# Fitting a minibinder to a VRR-NUC domain surface

How can a small protein cover exposed hydrophobic side chains while satisfying the charged and polar groups among them? That is the problem at this largely helical site on a VRR-NUC domain-containing protein from Pricia sp.

Target sequence: MKEENAHKAICKYIKFTYPDVIFTSDGSGLRLTKGLAAKFAFLKSGRGIPDLLIFEPNKTYKGLFLEVKKADEKIFKKDGTLYADEHLQEQASILDRLQHKGYAAYFCIGSMQGILFIDQYMRNEL

The binder has 65 residues and meets the site with two helices.

Starting sequence: KKKKKKKKKKLKKYYKINIKLLFTLIKLSKKVVKKEGKGSSRAQILKEVIEELIKEIKILQKKLQ

Structure prediction before any mutation:
């Protein structure tokens, strides 16, 4: 499975189901020239910014941010804690900071989990 | 052994939720094709979402075997 395919499917679902919802995607997964990659690094607050940024408020939260993982990816150890991988920890740190600022912010493993999060969020069940 | 049984029960429940969503989207896709035609952008969007969900459901089926 590819992470990009899950990300695309979630975006297509939003466009179809919630056409008035404003969202964007982080460009970190794009193949960039060395100069363009350096430019994007200066234009971001740091590493680990979520893949999908949804600017629709609900009853509880100011917006919804999702870090998309491919459906067969393992990010949690047997005890339920996150693997110690540096990049994964950076992503988790950003998600936590977003939550403290009043955003819903989660890892989502596969397109199905992302779609379910979005539906729950839009129904004010998150 | 109890721990594994409880984990598999949760996974099976998640699988059923996924199947429900998939069938909901398939039904919606058929309505869109009938109303707007197979080649419409909305029909194509739904087809692509459905194709990805089918791949994910196959992965989940393997975990349940």
């Amino acid at each position: 499975m590819k992470e990009e395919n899950a990300h695309k499917a979630i975006c297509k679902y939003i466009k179809f189901t919630y056409p008035d919802v404003i969202f964007t995607s982080d460009g970190s997964g794009l193949r960039l020239t060395k100069g363009l990659a350096a430019k994007f690094a200066f234009l971001k607050s740091g590493r680990g910014i979520p893949d999908l940024l949804i600017f629709e408020p609900n009853k509880t939260y100011k917006g919804l941010f999702l870090e998309v993982k491919k459906a067969d990816e393992k990010i949690f150890k047997k005890d339920g804690t996150l693997y110690a991988d540096e990049h994964l920890q950076e992503q988790a740190s950003i998600l936590d900071r977003l939550q403290h600022k009043g955003y819903a912010a989660y890892f989502c493993i596969g397109s199905m989990q992302g779609i379910l999060f979005i539906d729950q969020y839009m129904r004010n069940e998150l | 052994k109890k721990k594994k049984k409880k984990k598999k029960k949760k996974l099976k429940k998640y699988y059923k939720i996924n199947i429900k969503l998939l069938f909901t989207l398939i039904k919606l896709s058929k309505k869109v094709v009938k109303k707007e035609g197979k080649g419409s952008s909305r029909a194509q969007i739904l087809k692509e979402v459905i194709e990805e969900l089918i791949k994910e459901i196959k992965i989940l089926q393997k975990k349940l075997q």

All structures and changes in binding here come from computation, not from experiment. Each mutant is built from and compared with the current lead, initially the starting design.

## L21I

What follows when leucine in binder helix 1 becomes its isomer?

Result: L21I is predicted to be deleterious. Leucine rests against target M112 and I115, whereas isoleucine reaches only M112, perhaps because it branches nearer the backbone.

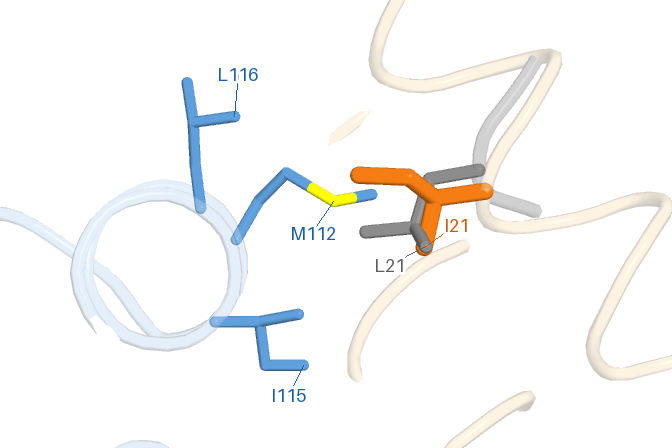
L21I with target M112, I115 and L116, the old side chain gray, the new one orange and target residues blue. Throughout, dashed lines are the polar contacts of just the one model drawn; the description keeps to bonds found in a majority of the models.

## E48Q

Can an amide stand in for this acid in binder helix 2?

Result: The mutant is expected to be a weaker binder. Glutamine still touches target K12, but a hydrogen bond replaces the salt bridge, suggesting that the charge matters.

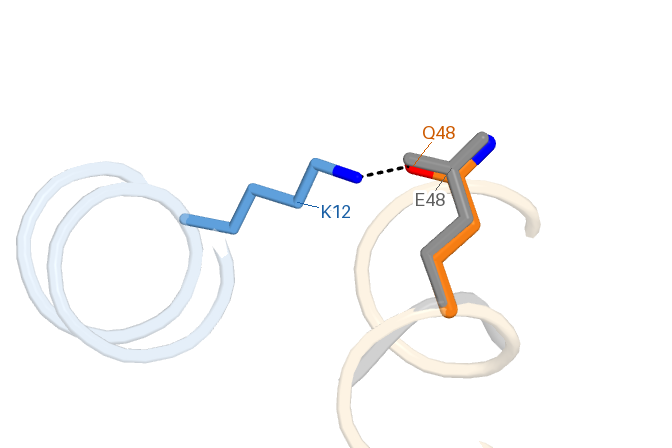
E48Q beside target K12.

## E52A

What does trimming this helix 2 glutamate do?

Result: E52A is expected to reduce affinity greatly. Glutamate lies against target N5 and A9, which a methyl group may cover poorly, but the mutant cannot be placed reliably.

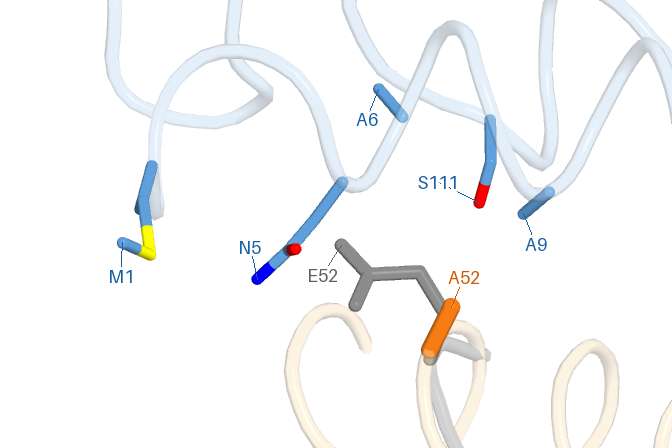
E52A with target N5, A6 and A9.

## E56D

How does a shorter acid fare later in helix 2?

Result: The mutant is predicted to bind far more weakly. E56 nestles against target A71, G110 and S111, hydrogen bonding to the S111 side chain and the backbone of S111 and M112. Aspartate may fall short of these partners, though its placement is uncertain.

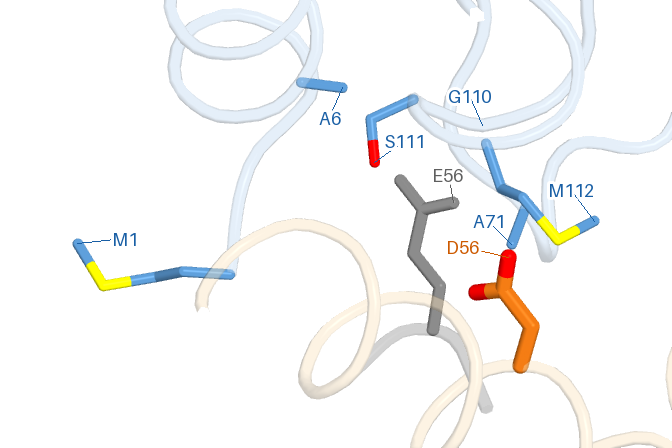
E56D with target A71, G110, S111 and M112.

## N18S

What happens with a smaller polar residue in helix 1?

Result: N18S is predicted to be beneficial and joins the current lead. Serine keeps asparagine's contact with target M112, and binder Y14 now meets M112 too, possibly because serine leaves it room.

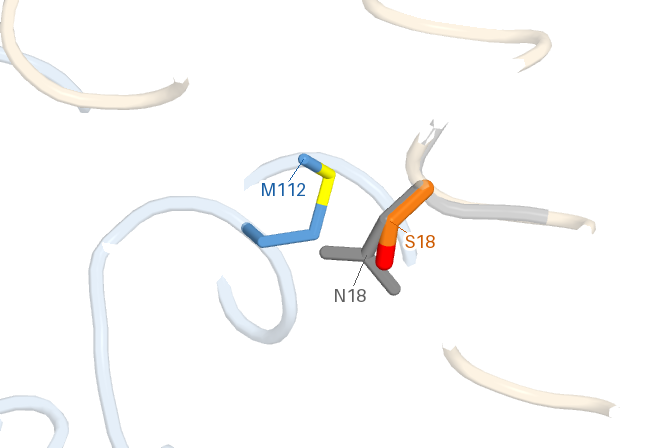
N18S beside target M112.

## L28F

Does an aromatic ring suit this helix 1 position?

Result: L28F is predicted to be strongly deleterious. Leucine touches target F16, while phenylalanine finds no lasting partner, suggesting a poor fit. Binder V32 also loses target F16 and binder Y14 loses target M112, although binder E56 gains target M1.

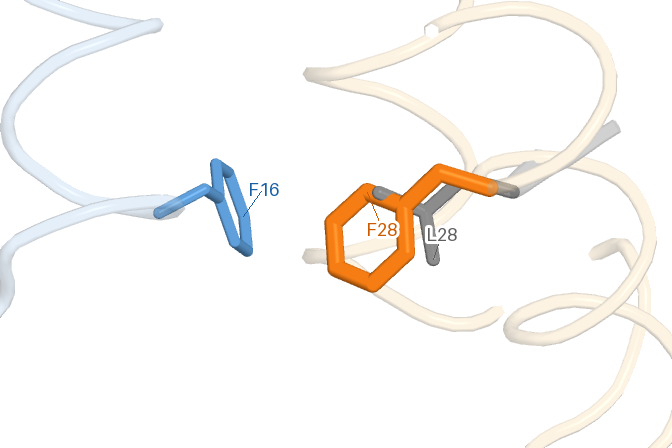
L28F beside target F16.

## L21V

How does valine compare with leucine in helix 1?

Result: This mutant is expected to be a much weaker binder. No dependable arrangement emerges, but short, beta-branched valine plausibly cannot span target M112 and I115 as leucine does.

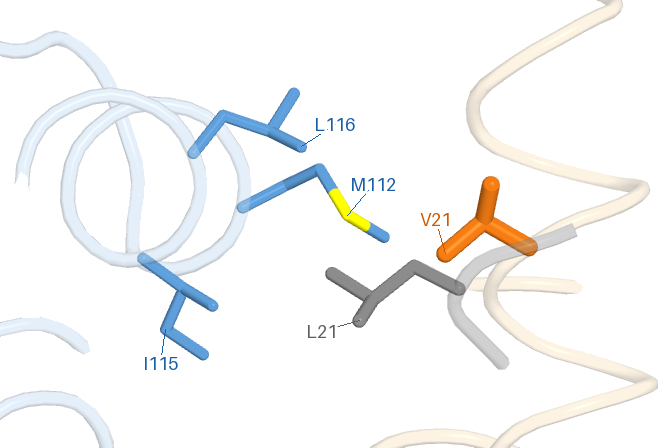
L21V laid onto the earlier design's pose, with target M112, I115 and L116.

## L28E, E48V and E56L

What if helix 1 gains an acid while helix 2 trades two for hydrocarbons?

Result: The combination is expected to reduce affinity sharply. The old residues engage target F16, K12 and the S111 region, respectively, and the new contacts are unknown. Valine and leucine cannot supply the salt bridge or hydrogen bonds, but no single replacement can be blamed.

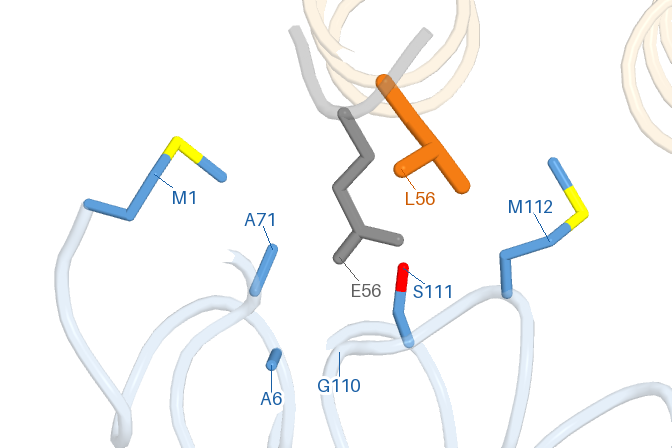
E56L laid onto the earlier design's pose, with target G110, S111 and M112.

## E52R

What does reversing this charge in helix 2 do?

Result: The mutant is predicted to bind much more weakly. Its geometry is unresolved. Arginine may be too large for glutamate's place against target N5 and A9, or may be repelled by nearby target lysines.

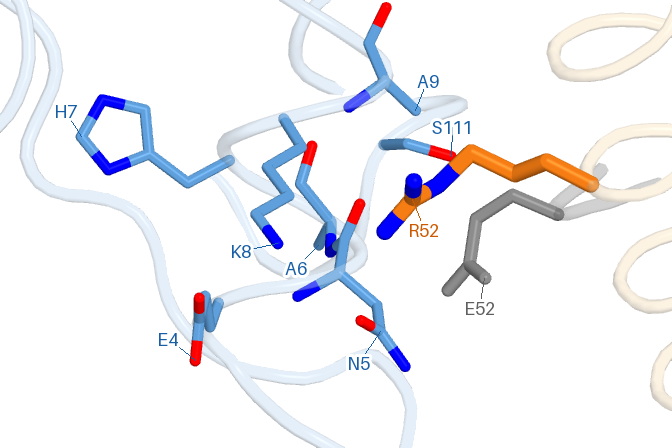
E52R laid onto the earlier design's pose, with target N5, K8 and A9.

## I59E

Does an acid suit the far end of helix 2?

Result: I59E is predicted to be deleterious. Isoleucine leans on target M1, whereas glutamate makes no persistent contact, consistent with a nonpolar preference. Binder E56 picks up M1, but other contacts with target M112, I115 and L116 disappear.

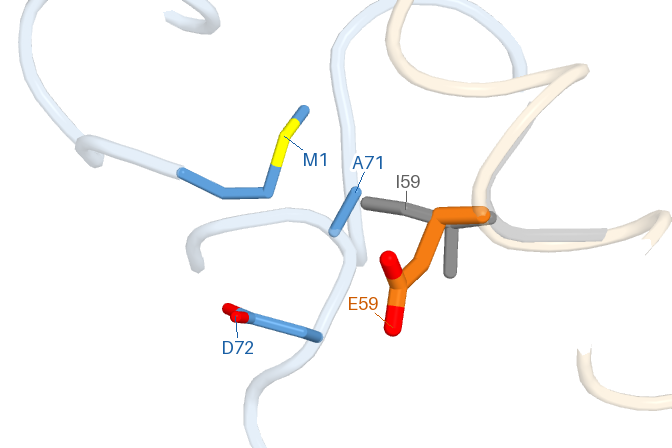
I59E with target M1, A71 and D72.

## L46F

How does phenylalanine fare in helix 2?

Result: A large drop in affinity is expected. Leucine sits against target F16, and a ring may crowd that spot, although the mutant has no trustworthy placement to confirm this.

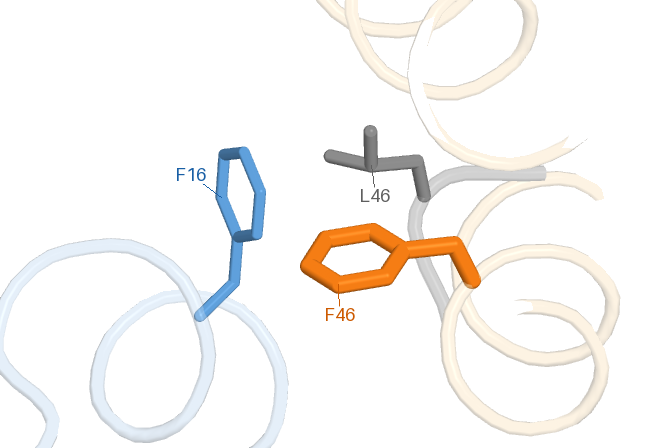
L46F beside target F16.

## Y14N

What if a small amide replaces this helix 1 tyrosine?

Result: Y14N is expected to give a weaker binder. Tyrosine covers target M112 and L116 and hydrogen bonds to the backbone of target Q113. Asparagine, presumably too short, only grazes M112. Binder L53 and I57 also lose target I115 and M112, respectively.

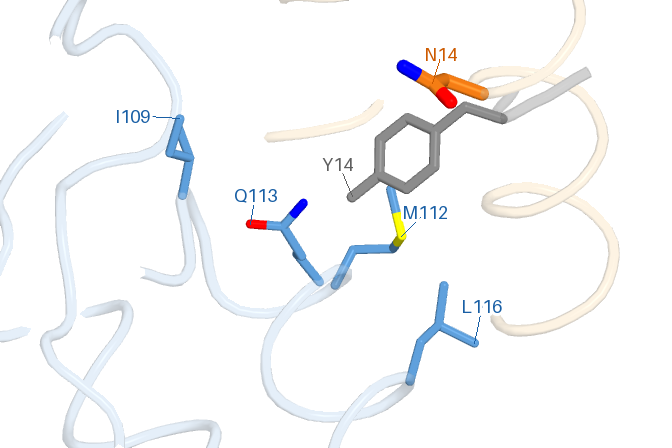
Y14N with target M112, Q113 and L116.

## I45D

Does an acid suit the early part of helix 2?

Result: I45D is expected to enhance affinity and enters the current lead. Like isoleucine, aspartate touches target K12, but it adds a salt bridge, a likely source of the gain. Binder V49 and E52 gain target A9 and A6, respectively, while binder L53 loses target I115.

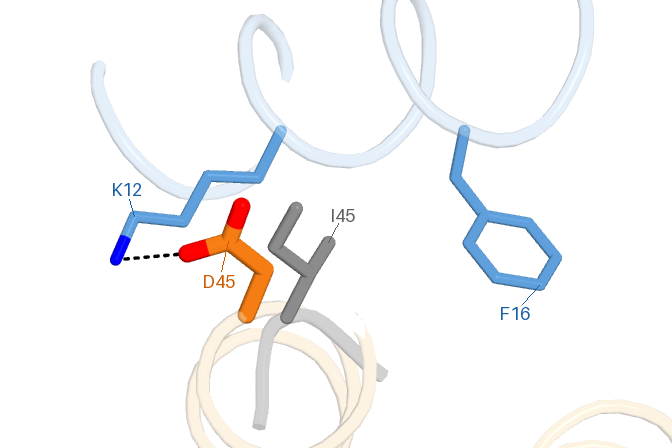
I45D with target K12 and F16.

## S18N, E52V and I59M

What happens when asparagine returns to helix 1 alongside two nonpolar replacements in helix 2?

Result: Together they are predicted to be strongly deleterious. Asparagine keeps target M112, but binder Y14 loses it. Valine retains target A9 without N5 or A6, methionine shifts from target M1 to A71 and D72, and binder L53 loses target S111. These effects cannot be separated.

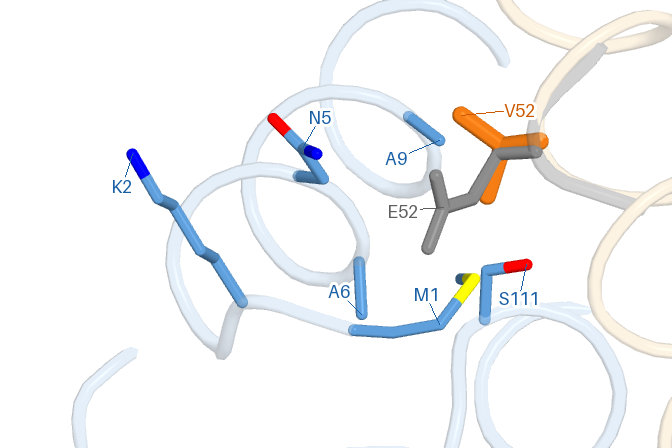
E52V with target N5, A6 and A9.

## E48L

With binder D45 present, can leucine take over this helix 2 position?

Result: The mutant is predicted to bind more weakly. Leucine gives up the salt bridge and merely brushes target K12. A new contact between binder V49 and target Y13 apparently does not compensate.

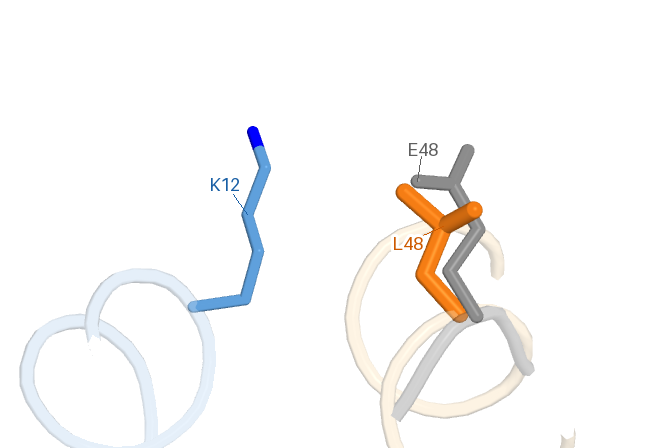
E48L beside target K12.

## R42L, E48I and E56Q

What follows from removing three charges in helix 2?

Result: A far weaker binder is expected. The original residues meet target F16, K12 and the S111 region, respectively. Altered polar bonding may contribute, but without a reliable complex the cause stays open.

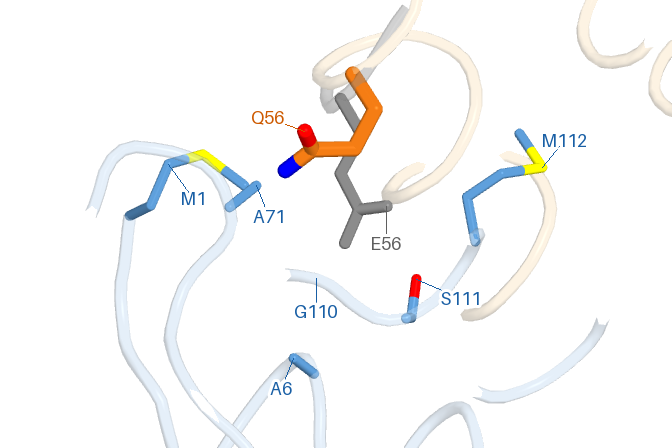
E56Q laid onto the earlier design's pose, with target G110, S111 and M112.

## L21S, R42Y and E48W

How does serine in helix 1 combine with two aromatics in helix 2?

Result: The set is expected to reduce affinity greatly. It removes the leucine on target M112 and I115, the arginine on target F16 and the acid paired with target K12. The new arrangement is uncertain, and any of these could matter.

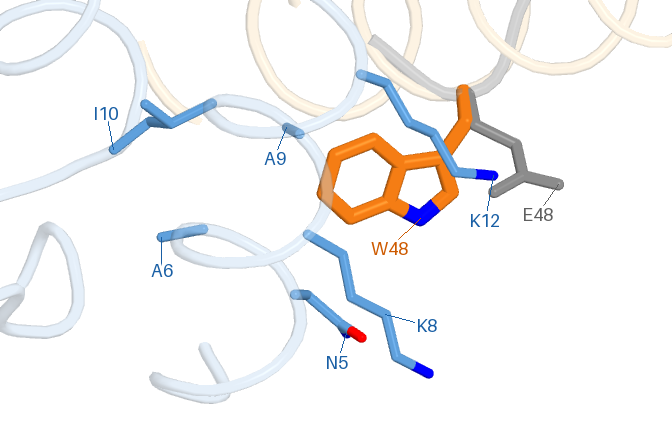
E48W laid onto the earlier design's pose, with target K8, A9 and K12.

## L28Q, E48D and V49I

How does glutamine in helix 1 combine with a shorter acid and a larger hydrocarbon in helix 2?

Result: The mutant is predicted to bind more tightly and becomes the current lead. Glutamine keeps target F16, aspartate keeps the salt bridge to target K12, and isoleucine adds target Y13 to A9 and K12. Binder E56 gains packing against target M112, while binder L21 loses M112 and binder L53 loses target S111. No replacement can be credited alone.

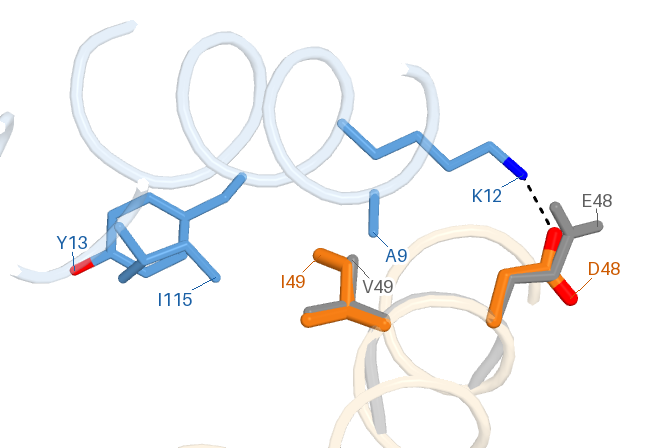
V49I and E48D with target A9, K12, Y13 and I115.

## K1S, Y14F and E52Q

What if the binder's first residue becomes serine, helix 1 sheds a hydroxyl and a helix 2 acid becomes an amide?

Result: The combination is predicted to be roughly neutral, so the current lead stands. Binder position 1, in a loop, stays unengaged. Phenylalanine lies against target M112, Q113 and L116 without the backbone hydrogen bond, and glutamine keeps target N5 and A9 but not A6. The preceding packing shifts at binder L21, L53 and E56 reverse.

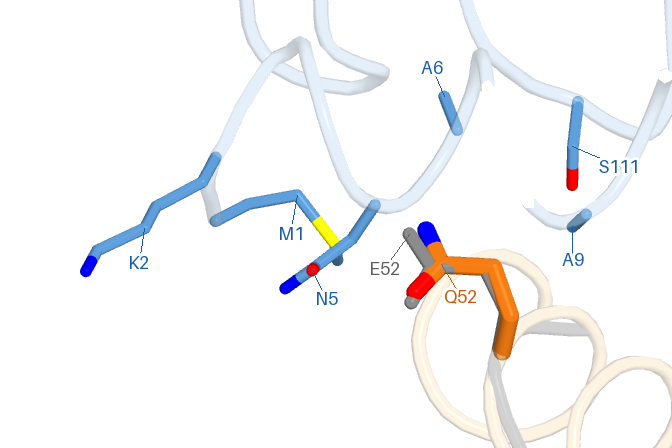
E52Q with target N5, A6 and A9.

## The design with N18S, L28Q, I45D, E48D and V49I

The best design carries these five replacements. It is predicted to bind far more tightly than the start, with a confidently modelled interface.

Final sequence: KKKKKKKKKKLKKYYKISIKLLFTLIKQSKKVVKKEGKGSSRAQDLKDIIEELIKEIKILQKKLQ

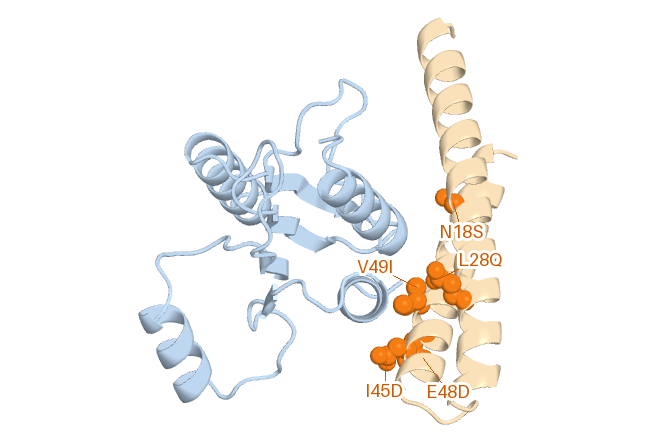
The final complex, target pale blue and binder pale orange, with side chains that differ from the start as orange spheres.

## What this target wants

The predictions favor acids at binder positions 45 and 48, beside target K12, although only D48 retains a salt bridge in the final model. They favor glutamate at binder position 56, long enough to reach the backbone of target S111 and M112. At binder position 52, glutamate suits target N5, A6 and A9, and glutamine appears tolerated in combination.

Around target M112, I115 and L116, the favored binder residues are an aromatic at 14, a small serine at 18 and leucine at 21. Binder I59 covers target M1, and binder I49, tested only in combination, reaches target Y13. Target F16 is met by binder Q28, V32, R42 and L46.

On the binder, the predictions argue against phenylalanine at 28 or 46, beta branching at 21, asparagine at 14, an uncharged residue at 48, alanine or arginine at 52, a shorter acid at 56 and glutamate at 59.